Target, a HIT family protein from Mollicutes: MDCIFCKIINNEIPSYKVYENDSVYSFLDIQPASEGHCVVIPKKHFKNFSECDDKYLQEIAIAKKQIVKILKDKLDPKGFNYLSNQEAIAGQSVFHYHEHIIPKYKENEGFNLSANRVEMKDVQSVYESLK

Starting binder, a nanobody: EVQLVESGGGLVRAGGSLRLSCAASLRGLDIDSIVYGWFRQDPGKEREFVAAIGATYDPASYPDSVKGRFTISKDNARNAVYLQMNNLKPEDTAVYYCAVLDINRYSSSSYYYWGQGTQVTVSS

Here is the predicted structure of the unmutated complex.
């Protein structure tokens, strides 16, 4: 497989491992948004969240809780952001499903959320379209 | 321009040692995104991963077949990477290639630059 994350799982690319079990591998991002920024991946290749098997999604969610305990104990962050980008337009650059855990230490430092709001239908109209 | 030149191959008896060197010209690449690698290839087979190390970080990776016998190291001042091969076995006989991976060249796959290879032959 010509996937960088698959190569990390197979020990072909070295990483700073944070957590591993039978289904999940996690490692430090080498270009982190904040100290302790981790990437959490299933050990099987799925392109994105939507294509990931439910069993792996469950294992990812459980593993994230364990990783957060490690980060809280060792780095004492004040909060966390969780992010998974799906498709290039949303910022996905490696097409192996992954979750970011991004520690937050201070307001306006590290990873910052913002929105560029554009003209939209009202919320009730959107709700009716989803039925 | 990326150029990789291997040296240090040769003939050695089983149980012996060799040290391979790779001189790397990494002009145009971000050193923080570089992974150095060694691969080997038997005639008619695909290249086999042997060792890897990040250029600016310390963890190294090895398959079980060479772990404990082979050691990859780097010298960033010289843009060089080395493979120390100890306790060599006849099955280690192969052409050994130095490789560079730039992890910032994402789309859906990794991108490797390769050297010309150096022959290692281990006799019984």
């Amino acid at each position: 497989m010509d996937c960088i994350f698959c190569k990390i799982i197979n020990n072909e690319i070295p990483s700073y491992k944070v957590y591993e079990n039978d289904s999940v591998y996690s490692f430090l991002d080498i270009q982190p948004a904040s100290e302790g920024h981790c990437v959490v991946i299933p050990k099987k290749h799925f392109k994105n969240f939507s294509e990931c098997d439910d069993k792996y999604l469950q294992e990812i969610a459980i593993a994230k809780k364990q990783i957060v305990k490690i980060l809280k104990d060792k780095l004492d962050p004040k909060g966390f952001n969780y992010l998974s980008n799906q498709e290039a337009i949303a910022g996905q650059s490696v097409f192996h499903y992954h979750e970011h855990i991004i520690p937050k230490y201070k307001e306006n430092e590290g990873f910052n959320l913002s929105a560029n709001r554009v003209e939209m239908k009202d919320v009730q109209s959107v709700y009716e379209s989803l039925k | 321009e990326v150029q990789l030149v291997e040296s240090g191959g040769g003939l050695v008896r089983a149980g012996g040692s060799l040290r391979l060197s790779c001189a790397a010209s990494l002009r145009g690449l971000d050193i923080d995104s570089i992974v150095y690698g060694w691969f080997r290839q038997d005639p008619g087979k695909e290249r086999e991963f042997v060792a890897a190390i990040g250029a600016t970080y310390d963890p190294a990776s090895y398959p079980d077949s060479v772990k404990g016998r082979f050691t990859i190291s780097k010298d960033n001042a010289r843009n060089a990477v080395y493979l120390q091969m100890n306790n060599l076995k006849p099955e280690d006989t192969a052409v050994y290639y130095c490789a560079v991976l730039d992890i910032n060249r994402y789309s859906s796959s990794s991108y490797y630059y390769w050297g010309q290879g150096t022959q290692v032959t281990v006799s019984s």

The site consists mostly of target loops, notably Asn11 to Tyr16, Ile30, Gln31, Ser93 and Val94, along with helical Ile4 and Lys7. The binder meets it with its CDR2 and CDR3 loops and some framework residues. Numbering runs sequentially along each chain, without an antibody scheme. All structures and binding effects here are model predictions, not experimental findings.

## Mutant 1

Is p.Gly54Trp neutral for binding?

Prediction: No, it is highly beneficial. In CDR2, Gly54 only grazes target Pro14, whereas Trp54 packs against Ile13, Pro14 and Ile30 and hydrogen-bonds to the Pro14 backbone. The indole probably fills a vacant hydrophobic patch. Binder Tyr57 trades its Pro14 contact for a hydrogen bond to the Ile30 backbone, and binder Asp58 loses its backbone bond to Tyr16. The swap is kept.

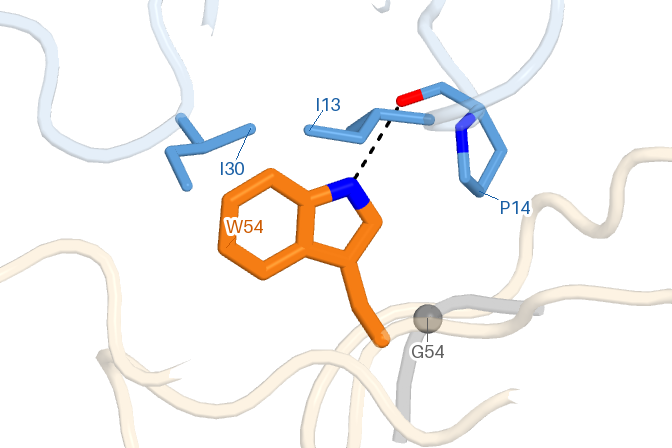
Close-up of p.Gly54Trp, old side chain in gray and new in orange, with target Ile13, Pro14 and Ile30 in blue. Each close-up shows one of several predicted models, with close polar atoms joined by dashes; the text counts only contacts that most of the models share.

## Mutant 2

After p.Trp54Phe/p.Pro59Tyr, does the binder attach better than the best design so far?

Prediction: No, far less well, and no reliable complex emerges. Phenylalanine lacks the indole's hydrogen-bond donor, while tyrosine replaces a rigid CDR2 proline lying against target Pro14 and Tyr16. Either swap could be responsible, and neither is kept.

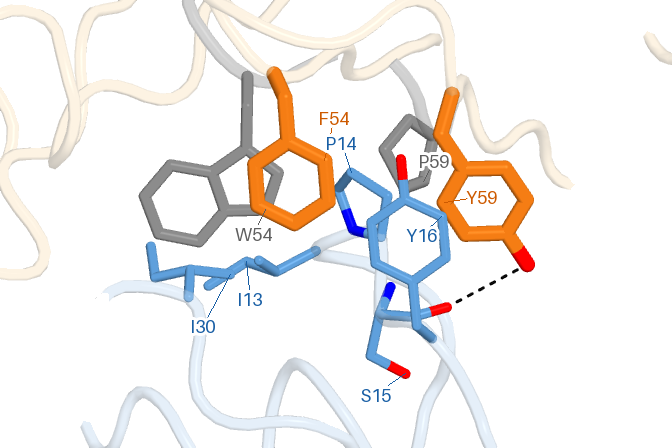
Close-up of p.Trp54Phe/p.Pro59Tyr with target Ile13, Pro14, Ser15, Tyr16 and Ile30.

## Mutant 3

Is binding enhanced by p.Pro59Met/p.Ser61Tyr/p.Tyr112Glu?

Prediction: No, greatly diminished, with the binder's placement uncertain. The mutant gives up Pro59's packing, Ser61's hydrogen bonds to target Asn11, and CDR3 Tyr112's faint contact with Lys7. Tyrosine may be too bulky at 61, but the effects cannot be separated. All three swaps are dropped.

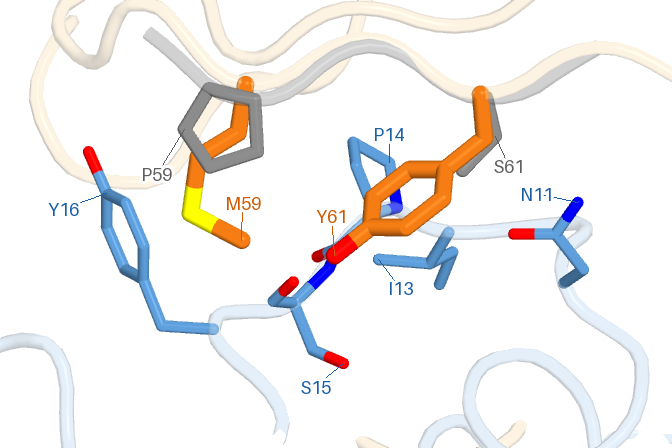
Close-up of p.Pro59Met/p.Ser61Tyr, laid onto the earlier design's pose, with target Asn11, Pro14 and Tyr16.

## Mutant 4

Up, down or flat: binding after p.Ser61Val?

Prediction: Sharply down. In CDR2, Ser61 hydrogen-bonds to both the side chain and backbone of target Asn11. Val61 packs along Asn11, Glu12, Ile13 and Pro14 but makes neither bond. Wider contact apparently cannot replace a small, well-placed hydroxyl, so serine stays.

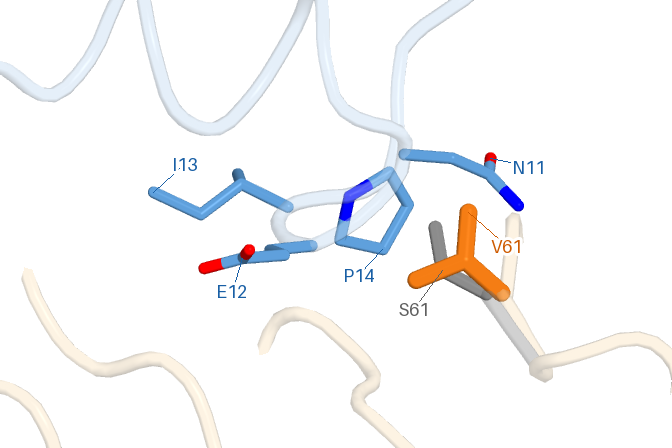
Close-up of p.Ser61Val with target Asn11, Glu12, Ile13 and Pro14.

## Mutant 5

With p.Ala52Glu/p.Tyr106Phe/p.Tyr112Thr, does the binder hold the target any differently?

Prediction: Yes, it loses much of its hold and finds no dependable position. CDR2 Ala52 sits near target Glu12 and Pro14, where a glutamate might cause crowding or charge repulsion. In CDR3, Tyr106 has no steady contact to lose and Tyr112 only brushes Lys7. The cause is unresolved, and the mutant is discarded.

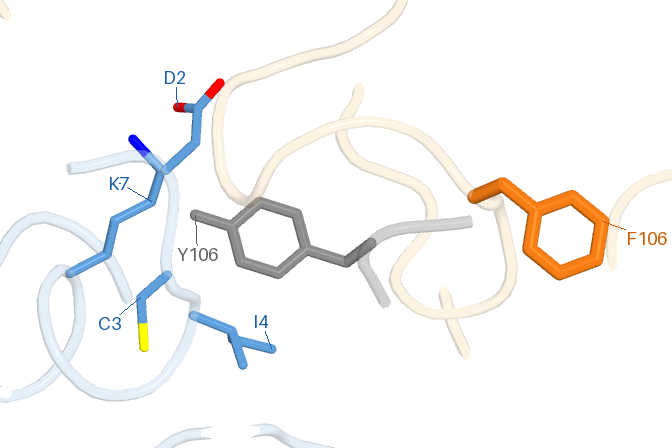
Close-up of p.Tyr106Phe, laid onto the earlier design's pose, with target Asp2, Cys3, Ile4 and Lys7.

## Mutant 6

Relative to the best design so far, is p.Tyr57Ile/p.Asp58Tyr tighter or looser?

Prediction: Looser. In CDR2, Tyr57 packs on target Ile30 and hydrogen-bonds to its backbone, while the shorter Ile57 hardly reaches it. Position 58 only skims Tyr16 with either residue. Binder Ala52 gains packing on Pro14, but losing the ring at 57 plausibly costs more. Neither swap is kept.

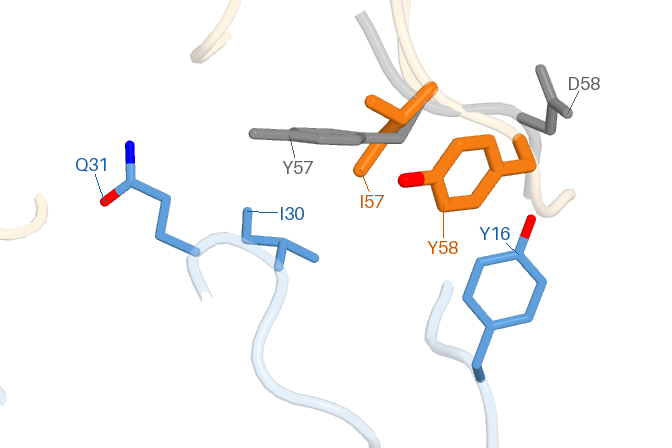
Close-up of p.Tyr57Ile/p.Asp58Tyr with target Tyr16, Ile30 and Gln31.

## Mutant 7

Is p.Ser61Asn/p.Leu101Phe/p.Tyr112Arg a neutral change?

Prediction: No, it is very detrimental, leaving no trustworthy binding arrangement. Asparagine can hydrogen-bond but may not fit where Ser61 meets target Asn11. The mutant also enlarges CDR3 Leu101, which rests on Ile13, and puts a positive charge near Lys7. Any of these could contribute, and all are dropped.

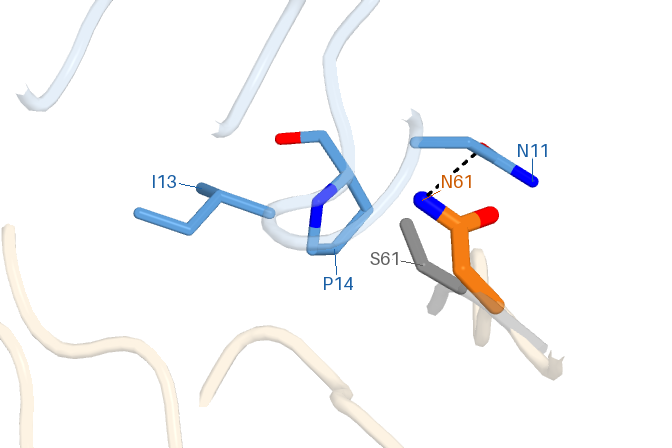
Close-up of p.Ser61Asn with target Asn11, Ile13 and Pro14.

## Mutant 8

Does the binder attach better after p.Ser33Phe/p.Ile103Val/p.Tyr106Arg?

Prediction: Yes, it attaches better. Phe33 in CDR1 lightly touches target Gln31, where serine made no steady contact. In CDR3, Val103 preserves the packing on Ile4, and position 106 remains without a stable partner. Elsewhere, binder Phe49 gains packing on Asn11, Ala52 gains packing on Pro14, and Tyr112 hydrogen-bonds to Glu12. The benefit may come from this resettling, with no single swap identifiable as its source. All three carry forward.

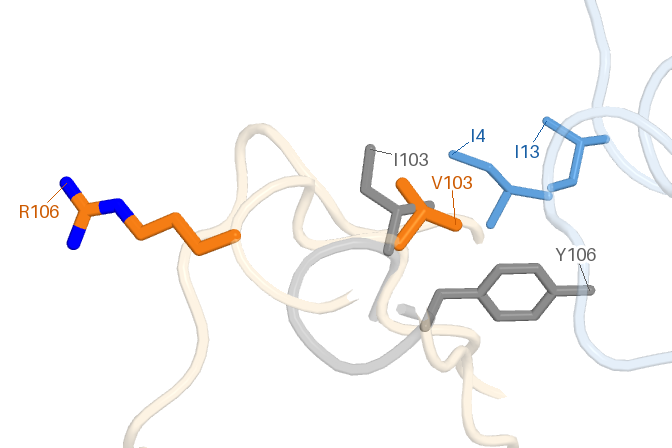
Close-up of p.Ile103Val/p.Tyr106Arg, the old binder laid onto the new pose, with target Ile4 and Ile13.

## Mutant 9

Does p.Trp54Thr/p.Val103Ile enhance binding?

Prediction: No, it greatly diminishes it. Thr54 keeps only the packing on target Pro14, losing Ile13, Ile30 and the backbone hydrogen bond. Ile103 adds contact with Ile30, and binder Tyr57 with Tyr16, without making up the deficit. Given Mutant 1, the missing indole is the likely cause. Both swaps are rejected.

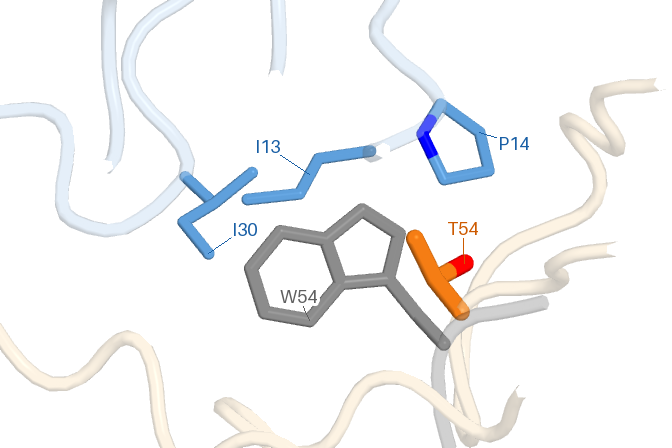
Close-up of p.Trp54Thr with target Ile13, Pro14 and Ile30.

## Mutant 10

Binding after p.Ala60Thr/p.Ser108Asp: up, down or flat?

Prediction: Up. CDR2 position 60 grazes target Pro14 before and after, and CDR3 Asp108 gives up serine's packing on Phe95. Binder Asp58 regains its backbone hydrogen bond to Tyr16, while Phe49 loses contact with Asn11. The restored bond may help, but the swapped residues' own contacts do not explain the gain. Both swaps are kept.

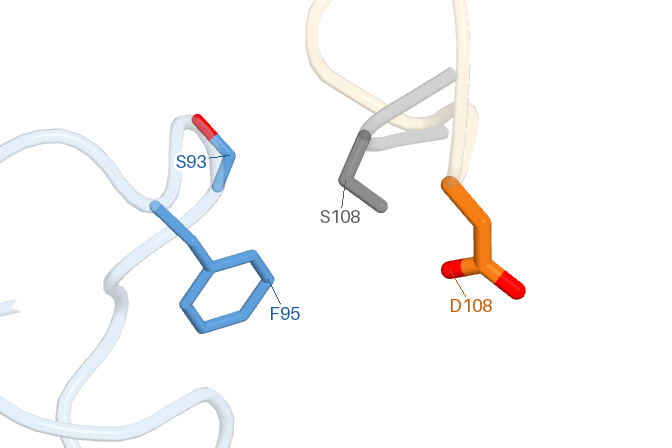
Close-up of p.Ser108Asp with target Ser93 and Phe95.

## Mutant 11

Does p.Asn104Asp/p.Ser107Arg change the binder's hold?

Prediction: Yes, it loses some hold. Neither CDR3 position steadily contacts the target before or after, and binder Arg105 even gains packing on Ile4. The contacts leave the decline unexplained, and the swaps are dropped.

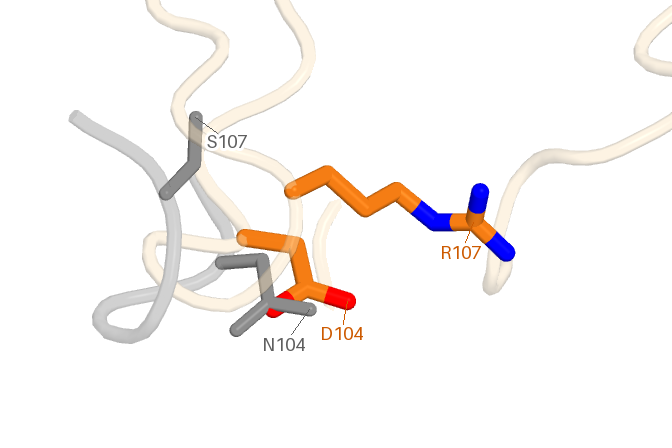
Close-up of p.Asn104Asp/p.Ser107Arg, with no target residue near enough to draw.

## Mutant 12

Is p.Pro59Arg/p.Tyr112Pro tighter or looser than the best design so far?

Prediction: Much looser. Arg59 retains the packing on target Pro14, Ser15 and Tyr16 and adds a hydrogen bond to the Ser15 backbone. However, binder Asp58 loses its bond to Tyr16, and Pro112 cannot make tyrosine's bond to Glu12. Removing one proline and introducing another may also reshape both loops. Neither swap stays.

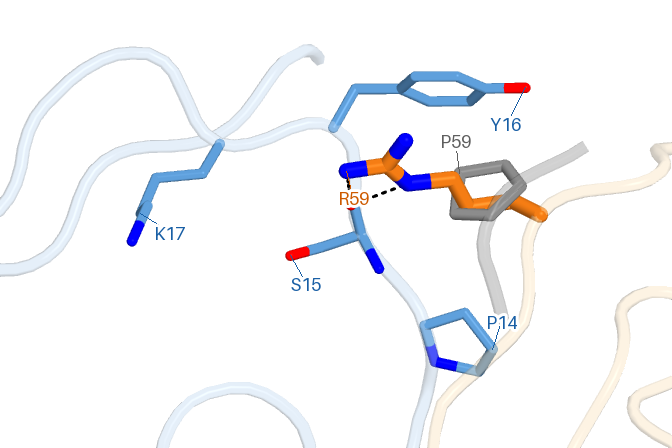
Close-up of p.Pro59Arg with target Pro14, Ser15, Tyr16 and Lys17.

## Mutant 13

Is p.Tyr57Phe/p.Arg105Leu/p.Ser109Gly neutral for binding?

Prediction: Yes, about neutral. Phe57 packs on target Tyr16 and Ile30 just as tyrosine does, suggesting that the ring matters more than the hydroxyl here. In CDR3, Leu105 loses faint contacts with Ser93 and Val94, while Gly109 exchanges a slight touch on Asp2 for a backbone hydrogen bond to Lys7. These small effects may cancel. The best design so far is unchanged.

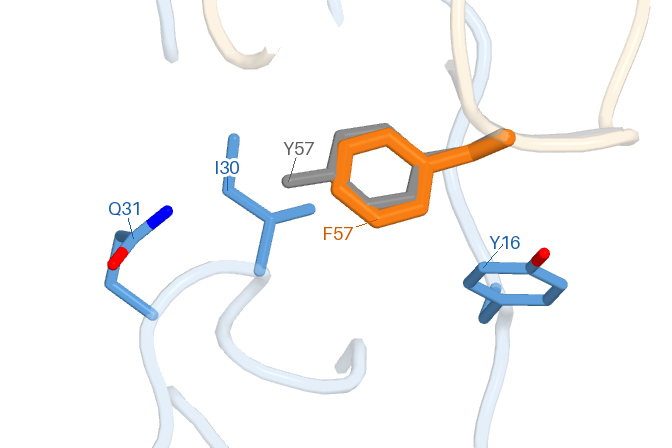
Close-up of p.Tyr57Phe with target Tyr16, Ile30 and Gln31.

## Mutant 14

After p.Thr60Tyr/p.Tyr112Leu, does the binder attach better?

Prediction: No, less well. Despite its size, Tyr60 still only brushes target Pro14, and Leu112 has no hydroxyl to bond with Glu12. That loss probably outweighs new packing by binder Phe49 on Asn11 and Ser110 on Ile4, though position 60 could share the blame. The mutant is set aside.

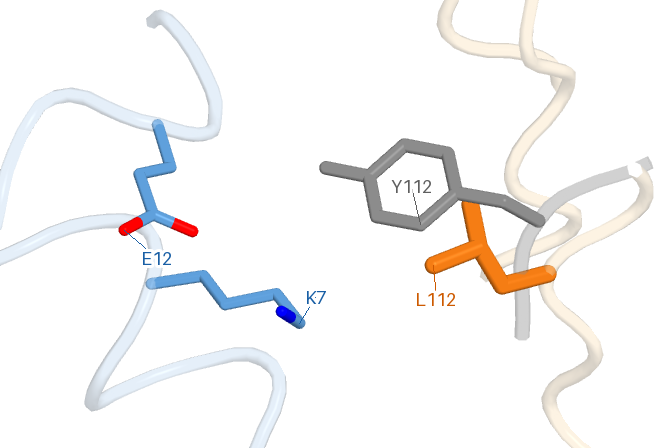
Close-up of p.Tyr112Leu with target Lys7 and Glu12.

## Mutant 15

Is binding enhanced by p.Tyr57Ser?

Prediction: No, diminished. Tyr57 lies against target Tyr16 and Ile30, but serine scarcely reaches Tyr16 and leaves Ile30 altogether. Binder Asp58 also loses its backbone bond to Tyr16. Together with the isoleucine and phenylalanine mutants, this points to a need for an aromatic ring. Tyrosine stays.

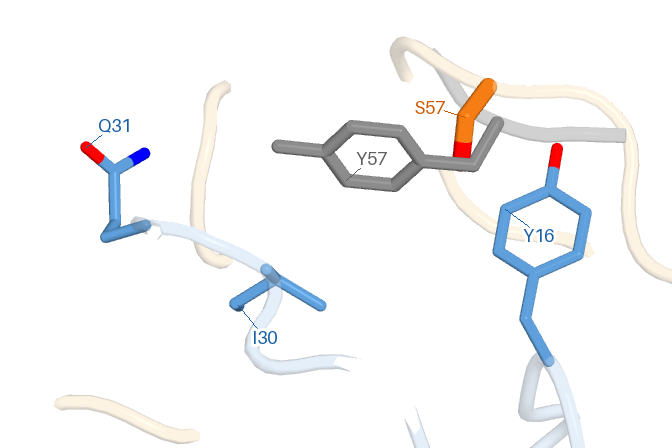
Close-up of p.Tyr57Ser with target Tyr16, Ile30 and Gln31.

## What this target wants

The best design overall is Mutant 10, carrying p.Ser33Phe/p.Gly54Trp/p.Ala60Thr/p.Ile103Val/p.Tyr106Arg/p.Ser108Asp. It has a confidently modelled interface and is predicted to bind far better than the start.

Final sequence: EVQLVESGGGLVRAGGSLRLSCAASLRGLDIDFIVYGWFRQDPGKEREFVAAIWATYDPTSYPDSVKGRFTISKDNARNAVYLQMNNLKPEDTAVYYCAVLDVNRRSDSSYYYWGQGTQVTVSS

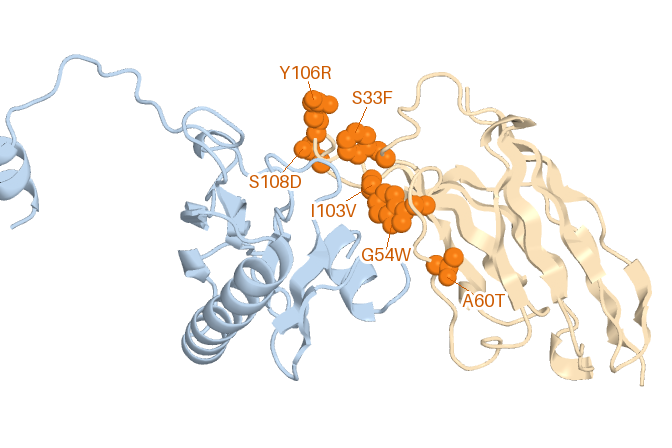
The final complex, with the target pale blue, the binder pale orange and side chains that differ from the start as orange spheres.

The predictions favor an interface centered on the binder's CDR2. Single swaps support tryptophan at 54 to cover target Ile13, Pro14 and Ile30, an aromatic ring at 57 against Tyr16 and Ile30, and serine at 61 to hydrogen-bond with Asn11.

Combined swaps suggest, less firmly, keeping the binder's rigid Pro59 against target Pro14 to Tyr16, small Ala52 against Pro14, and Tyr112's hydroxyl near Glu12. In the final model, aliphatic Leu101 and Val103 cover target Ile13 and Ile4, and framework Phe39 and Phe49 flank Glu12. The backbones of binder Asp58 and Tyr62 bond to Tyr16 and Asn11, respectively.

The predictions argue against shrinking the side chain at 54, removing the ring at 57, or enlarging 61. They also caution against sacrificing the hydrogen bonds to target Asn11 and Glu12 for extra packing.